# Editing a nanobody against an Actinomycetes lipoyl-binding domain-containing protein

Target sequence: MGDVVPVKMPKLTMAATEATFLEWLVEDGAAVAEGEPIYTVATDKVENEVESPATGTLRHGDAEPETDYPVGTQLGMIETR

Starting nanobody: QWQLVESGGGLVQAGGSLRLSCTASGFSFSDNAVGWYRQTAGNEREWVAFIFPRGKTLYADSVKGRFTISRDNAKNTVYLQMNSLKPEDTAVYYCATNGPDDEDGLSWGQGTPVTVSS

A model of the two together, with the target as the first chain:
């Protein structure tokens, strides 16, 4: 099976129900390693890098920069083959 | 509890078309990417197409230009329009989403078989 691992808006704090998607750090279609920073998000002016959940090919979703999304919103995926 | 239901599979001649549907109940597709996968006899499932919440689509190279994925959030349904079908497209087609209850990030429908005769 060609597997995919979702890239979802993380829960950055116990109280957060949403966060702001800022930008991708890795280009669409590029290879990533598990643990590699792949995008940035913010809550209340605190920016965080979020690491890839898997090794594979990063596929961007359709999140817009500087836009709020609920925790759990799918932002992209890692195609692991 | 929530579930995914695929429909629209069948037997079709090479060069023909089919339209598959996947309807969710118990949750909304609106915030989820939804994908179509297929599994041929003796092989693992492979992804075919994905559609993201705002409409971005991705296709496997083997189906680009022939298949179109679309969504109708009002009907909580995702479609796969399959044109110019080839015998190599014969498989059981599955709808999947990265829902909240998914151990691997994917939850699956029951599958709808598609047979393309030469």

The site spans target strands carrying V4, P6, K8 and M77, and loops carrying D28, D62 and Q74. Numbering is sequential along each chain, without an antibody scheme. All structures and binding changes here are computed, not measured.

## 1. A33H and P53N

Binder A33 in CDR1 rests against target Q74, while P53 in CDR2 grazes target D62 and Q74. Predicted engagement of the target wanes with these edits, so the start remains the running best. No reliable pose emerges, and neither edit can be blamed alone.

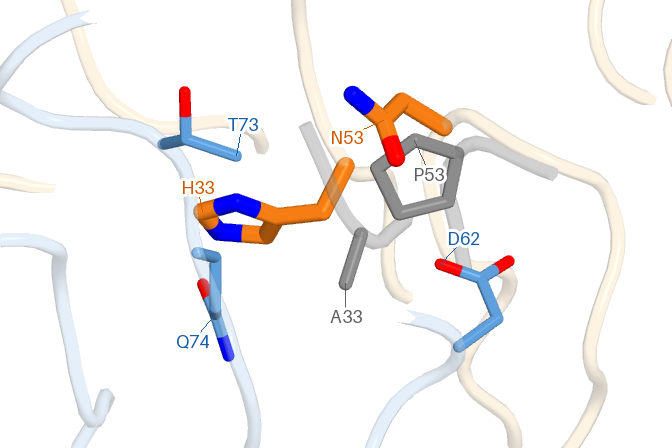
A33H and P53N beside target D62, T73 and Q74, with old side chains gray, new ones orange and target residues blue. Dashes in these pictures mark polar contacts in a single prediction; a bond that most other predictions lack is treated as absent in the text.

## 2. N98S and D104T

In CDR3, N98 lies against target P6 and hydrogen-bonds to target Q74, while binder D104 just brushes that proline. The pair, compared with the running best, is predicted to enhance affinity, and both edits carry forward.

S98 hydrogen-bonds to target K8, while T104 makes no lasting contact. Binder A33 gains a backbone hydrogen bond to target Q74, and binder W108 leaves target M1. The smaller serine may let the nanobody settle better, though neither edit is isolated.

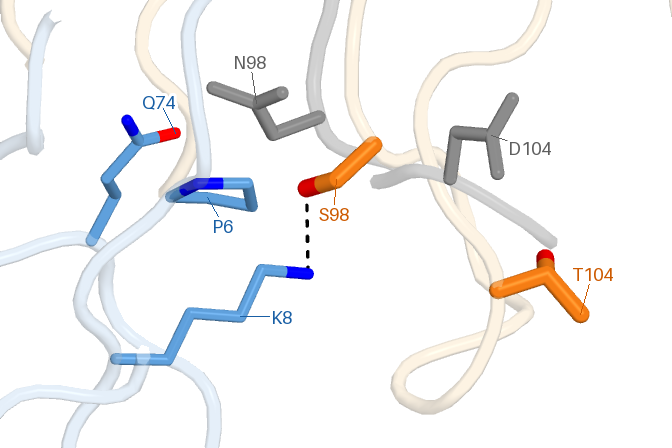
N98S and D104T beside target P6, K8 and Q74.

## 3. K56G and P100D

K56 in CDR2 forms a salt bridge with target D28, hydrogen-bonds with target H60 and D62, and lies along target G61 and D62. P100 in CDR3 has no stable contact. The predicted call: greatly reduces binding. The candidate cannot be placed confidently. Losing the lysine's charge and reach is a plausible cause, but P100D could contribute.

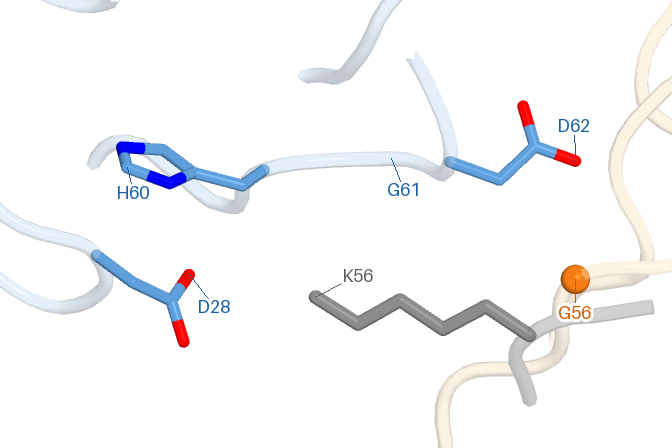
K56G beside target D28, H60, G61 and D62.

## 4. D31N and S98G

D31 in CDR1 shares a backbone-to-backbone hydrogen bond with target Q74, and binder S98 bonds to target K8. Given these edits, modelled binding stays about level, and neither is kept.

N31 retains the backbone bond, which needs no particular side chain. G98 only skims target P6 and K8. Either the serine's bond is worth little or D31N offsets its loss.

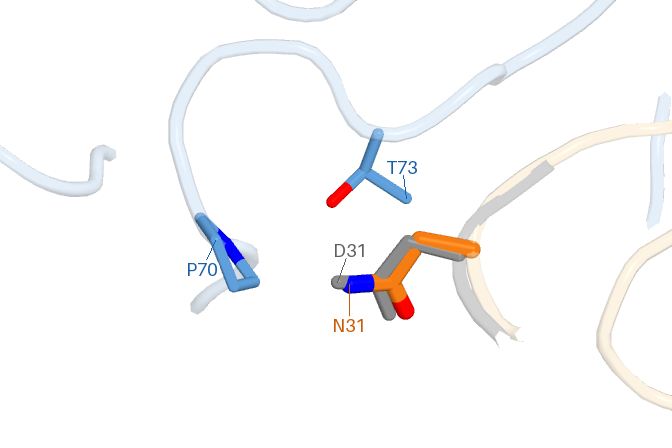
D31N beside target P70 and T73.

## 5. P53L and K56H

Binder P53 lightly touches target D62 and Q74, while K56 reaches across the target's H60 to D62 stretch to D28. Computed engagement weakens for this candidate, which is set aside.

L53 meets target Y69. H56 keeps target G61 and D62 but loses D28 and H60, as might be expected of a shorter, mostly neutral side chain. Both CDR1 backbone bonds to target Q74 also vanish, along with binder F52's contact with target M77, so the cost may be spread around.

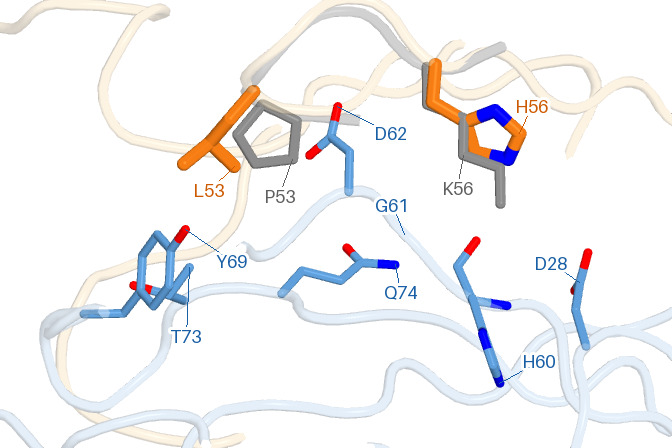
K56H and P53L among target D28, H60, D62, Y69 and Q74.

## 6. F50T and F52I

In CDR2, F50 covers target V4 and M77, and F52 covers target G61, G76 and M77. Against the running best, the pair is predicted to reduce affinity sharply. No dependable pose results. Smaller, branched side chains probably cannot replace broad rings over this nonpolar patch, although each edit's share is unknown.

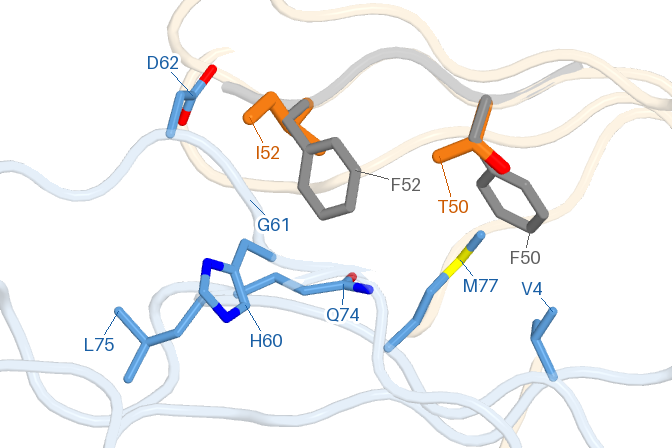
F50T and F52I laid onto the earlier design's pose, near target V4, G61, L75 and M77.

## 7. S28T and D31N

In CDR1, S28 has no persistent contact, and D31 bonds through its backbone to target Q74. The predicted call here: enhances binding. Both edits join the running best.

T28 still has no steady partner, and N31 keeps the same bond. Over in CDR3, G99 gains a backbone hydrogen bond to target K8. The benefit may be indirect, since contacts at the edited positions don't explain it.

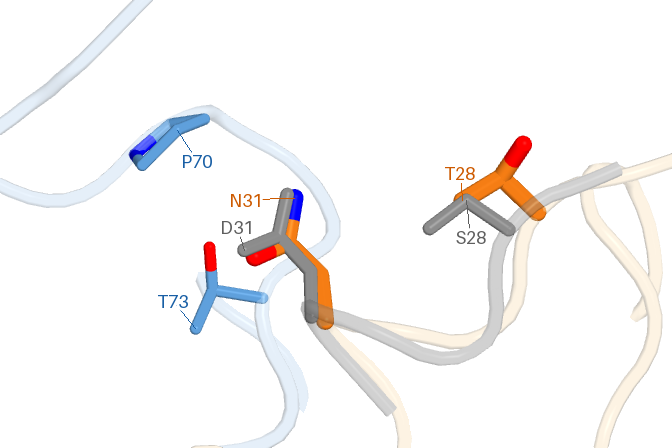
D31N and S28T with target P70 and T73.

## 8. A33H

Binder A33 now both nestles against target Q74 and makes a backbone hydrogen bond to it. Given A33H, predicted binding drops steeply. The model finds no convincing pose. Histidine is probably too bulky where the backbone approaches the target so closely, which would also fit candidate 1.

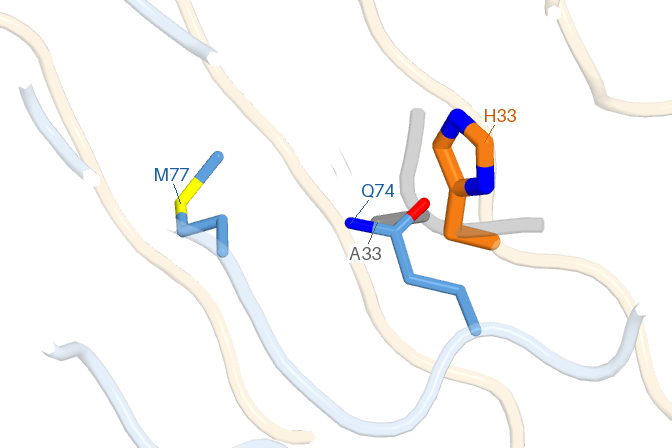
A33H beside target Q74 and M77.

## 9. P53S

Binder P53 makes only glancing contact with target D62 and Q74. Engagement by the P53S candidate is predicted to wane. S53 grazes just target D62. With so little contact at stake, proline may matter mainly by holding CDR2 in shape, consistent with the pairs containing P53N and P53L.

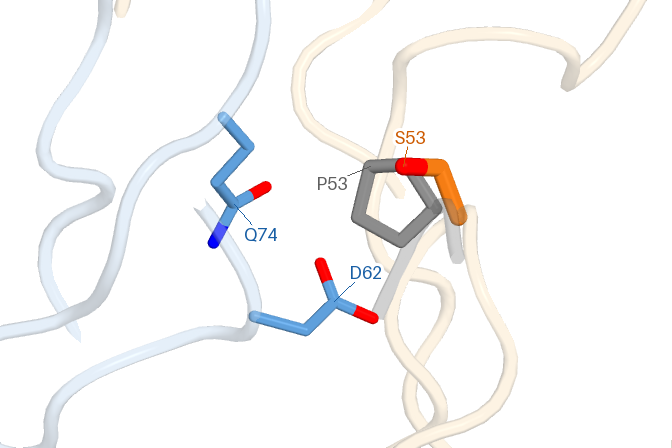
P53S beside target D62 and Q74.

## 10. E103D

E103 in CDR3 has no regular partner on the target. Compared with the running best, E103D is predicted to enhance affinity, and it is kept.

D103 forms a salt bridge with target K8. The charge is unchanged, so the gain likely comes from geometry: with one less methylene, the carboxylate is less mobile and seems better placed for the lysine.

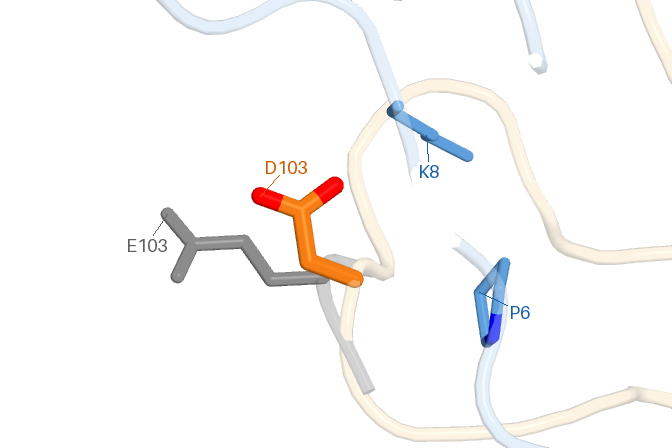
E103D beside target P6 and K8.

## 11. N32T and D103E

N32 in CDR1 brushes target K8 and Q74, while binder D103 pairs with that lysine. The predicted call for these two: reduces binding.

T32 skims target K8, G72 and Q74, and E103 has a backbone bond to K8 in place of the salt bridge. Binder D102 loses its backbone bond to target K8, and binder L106 leaves target V4. New packing by binder W47 and L58 apparently doesn't compensate. This supports aspartate at 103, though N32T may share the cost.

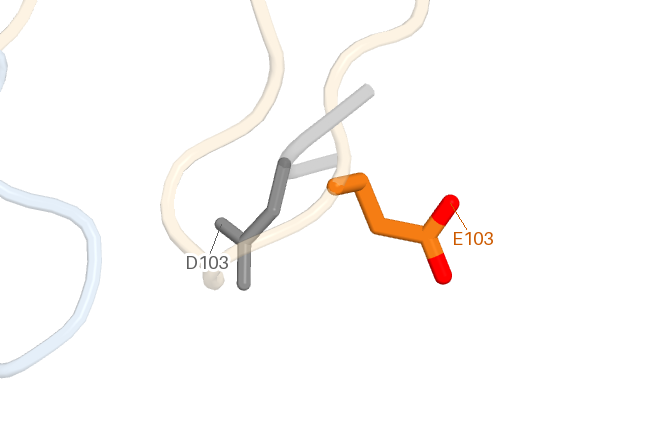
D103E, with the old binder laid onto the new pose.

## 12. K56G

Binder K56 ties together target D28, H60, G61 and D62. With glycine there, computed binding drops heavily. Of these contacts, only the backbone bond to target D62 survives, and binder D102 also loses its bond to target K8. This isolates the lysine, whose long, positive side chain appears well suited to this acidic part of the target.

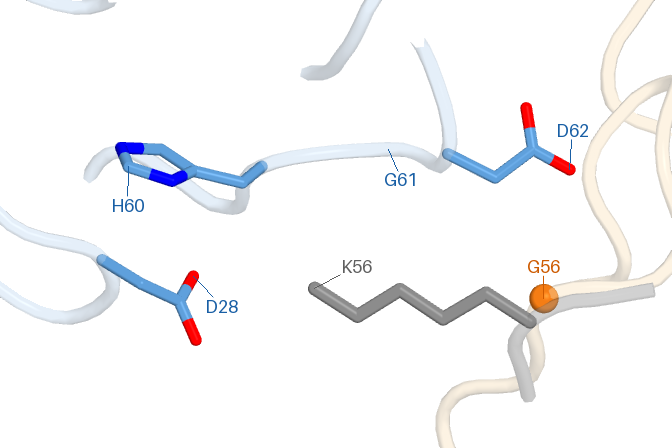
K56G near target D28, H60, G61 and D62.

## 13. F29V

F29 in CDR1 makes no sustained target contact. Predicted engagement by the F29V candidate falls a long way.

V29 makes none either, but binder D102 and D103 lose their links to target K8. Binder D101 gains a backbone bond there, and binder W47 picks up target V4 and M77. The phenylalanine may support the loops from within, so that shrinking it shifts CDR3.

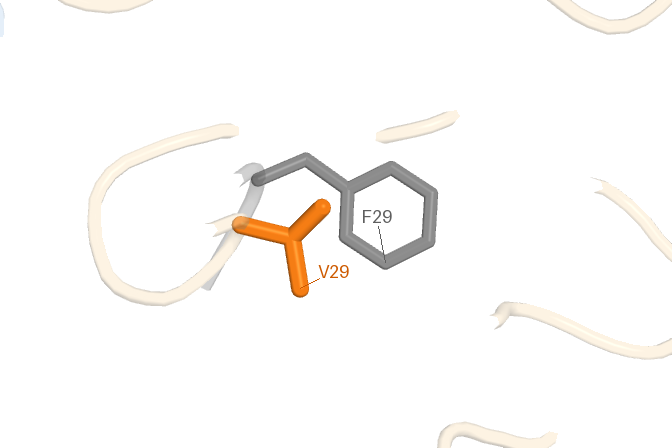
F29V, with no target residue close enough to draw.

## 14. P53T and K56G

Binder P53 sits at the fringe of target D62 and Q74, while K56 holds target D28 and H60 through D62. These edits are predicted to leave affinity far below the running best. No trustworthy pose is found. K56G was very costly alone, so the threonine's share is unclear.

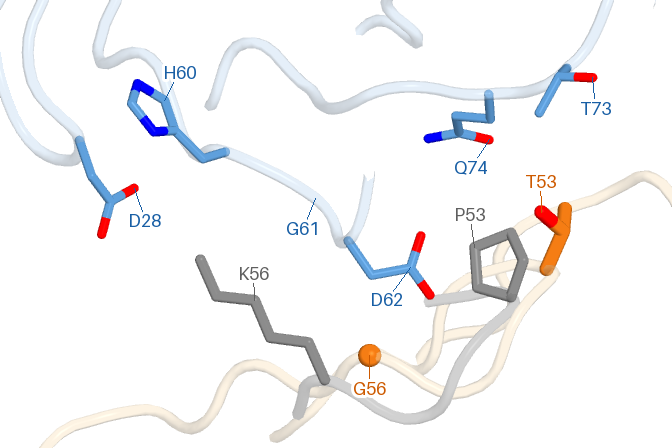
K56G and P53T among target D28, H60, G61, D62 and Q74.

## 15. A33H

Binder A33 still has its packing and backbone bond with target Q74, now in a design carrying D103. Given A33H, modelled binding drops sharply again. The placement is uncertain, and crowding remains the likely explanation.

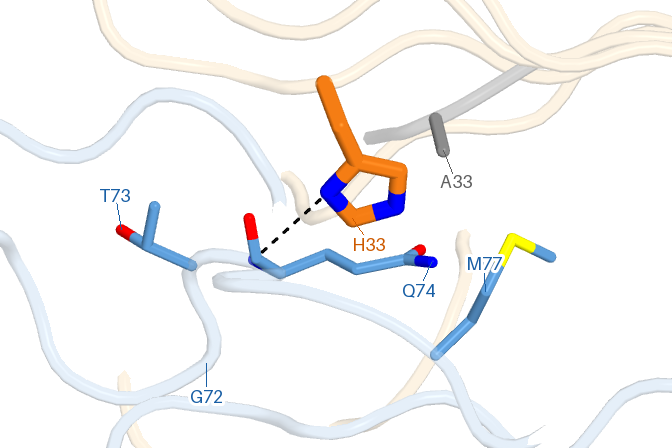
A33H beside target G72, T73, Q74 and M77.

## 16. N32D and F52Y

Binder N32 lightly contacts target K8 and Q74, and F52 lies over target G61, D62, G76 and M77. Predicted engagement wanes greatly, and no clear pose emerges. Tyrosine's hydroxyl may be hard to bury here, or the added charge may disturb CDR1. This candidate cannot separate the two.

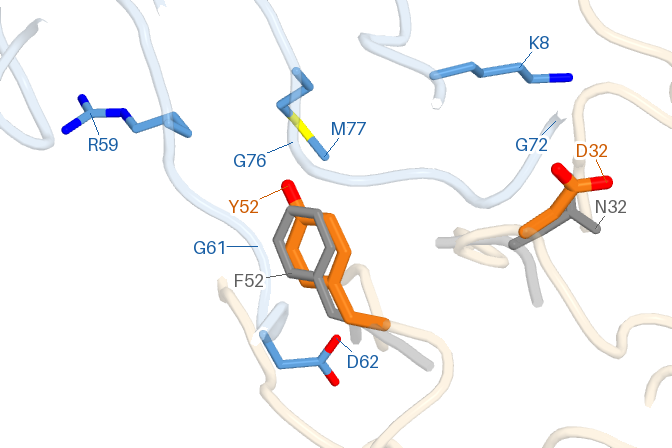
F52Y and N32D among target K8, G61, D62, G76 and M77.

## What this target wants from a binder

The overall best carries S28T, D31N, N98S, E103D and D104T. It is predicted to bind far better than the start, with moderate confidence in the modelled interface.

Final nanobody: QWQLVESGGGLVQAGGSLRLSCTASGFTFSNNAVGWYRQTAGNEREWVAFIFPRGKTLYADSVKGRFTISRDNAKNTVYLQMNSLKPEDTAVYYCATSGPDDDTGLSWGQGTPVTVSS

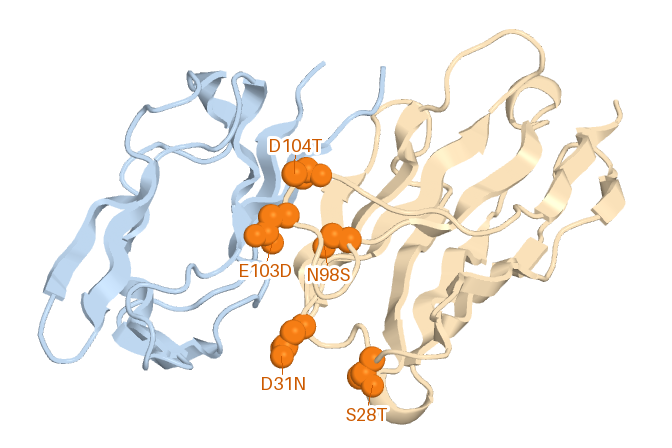
The final complex, with the target pale blue, the binder pale orange and side chains that differ from the start as orange spheres.

The predictions favor keeping CDR2 intact: phenylalanines at 50 and 52 over the nonpolar patch around target M77, proline at 53, backbone bonds from 54 to 56 onto target D62, and lysine at 56 reaching target D28. In CDR1, they favor a small alanine at 33, with positions 31 and 33 making backbone bonds to target Q74.

In CDR3, they favor polar groups gathered around target K8, most clearly the short acid D103, accompanied by S98 and backbone bonds from G99 and D102. Binder T28, N31, S98 and T104 arrive in pairs, so their individual value is unresolved.

The predictions argue against bulk at binder position 33, glutamate at 103, replacing P53 or K56, and shrinking both CDR2 rings together. They also favor retaining F29, which seems to matter without steadily touching the target.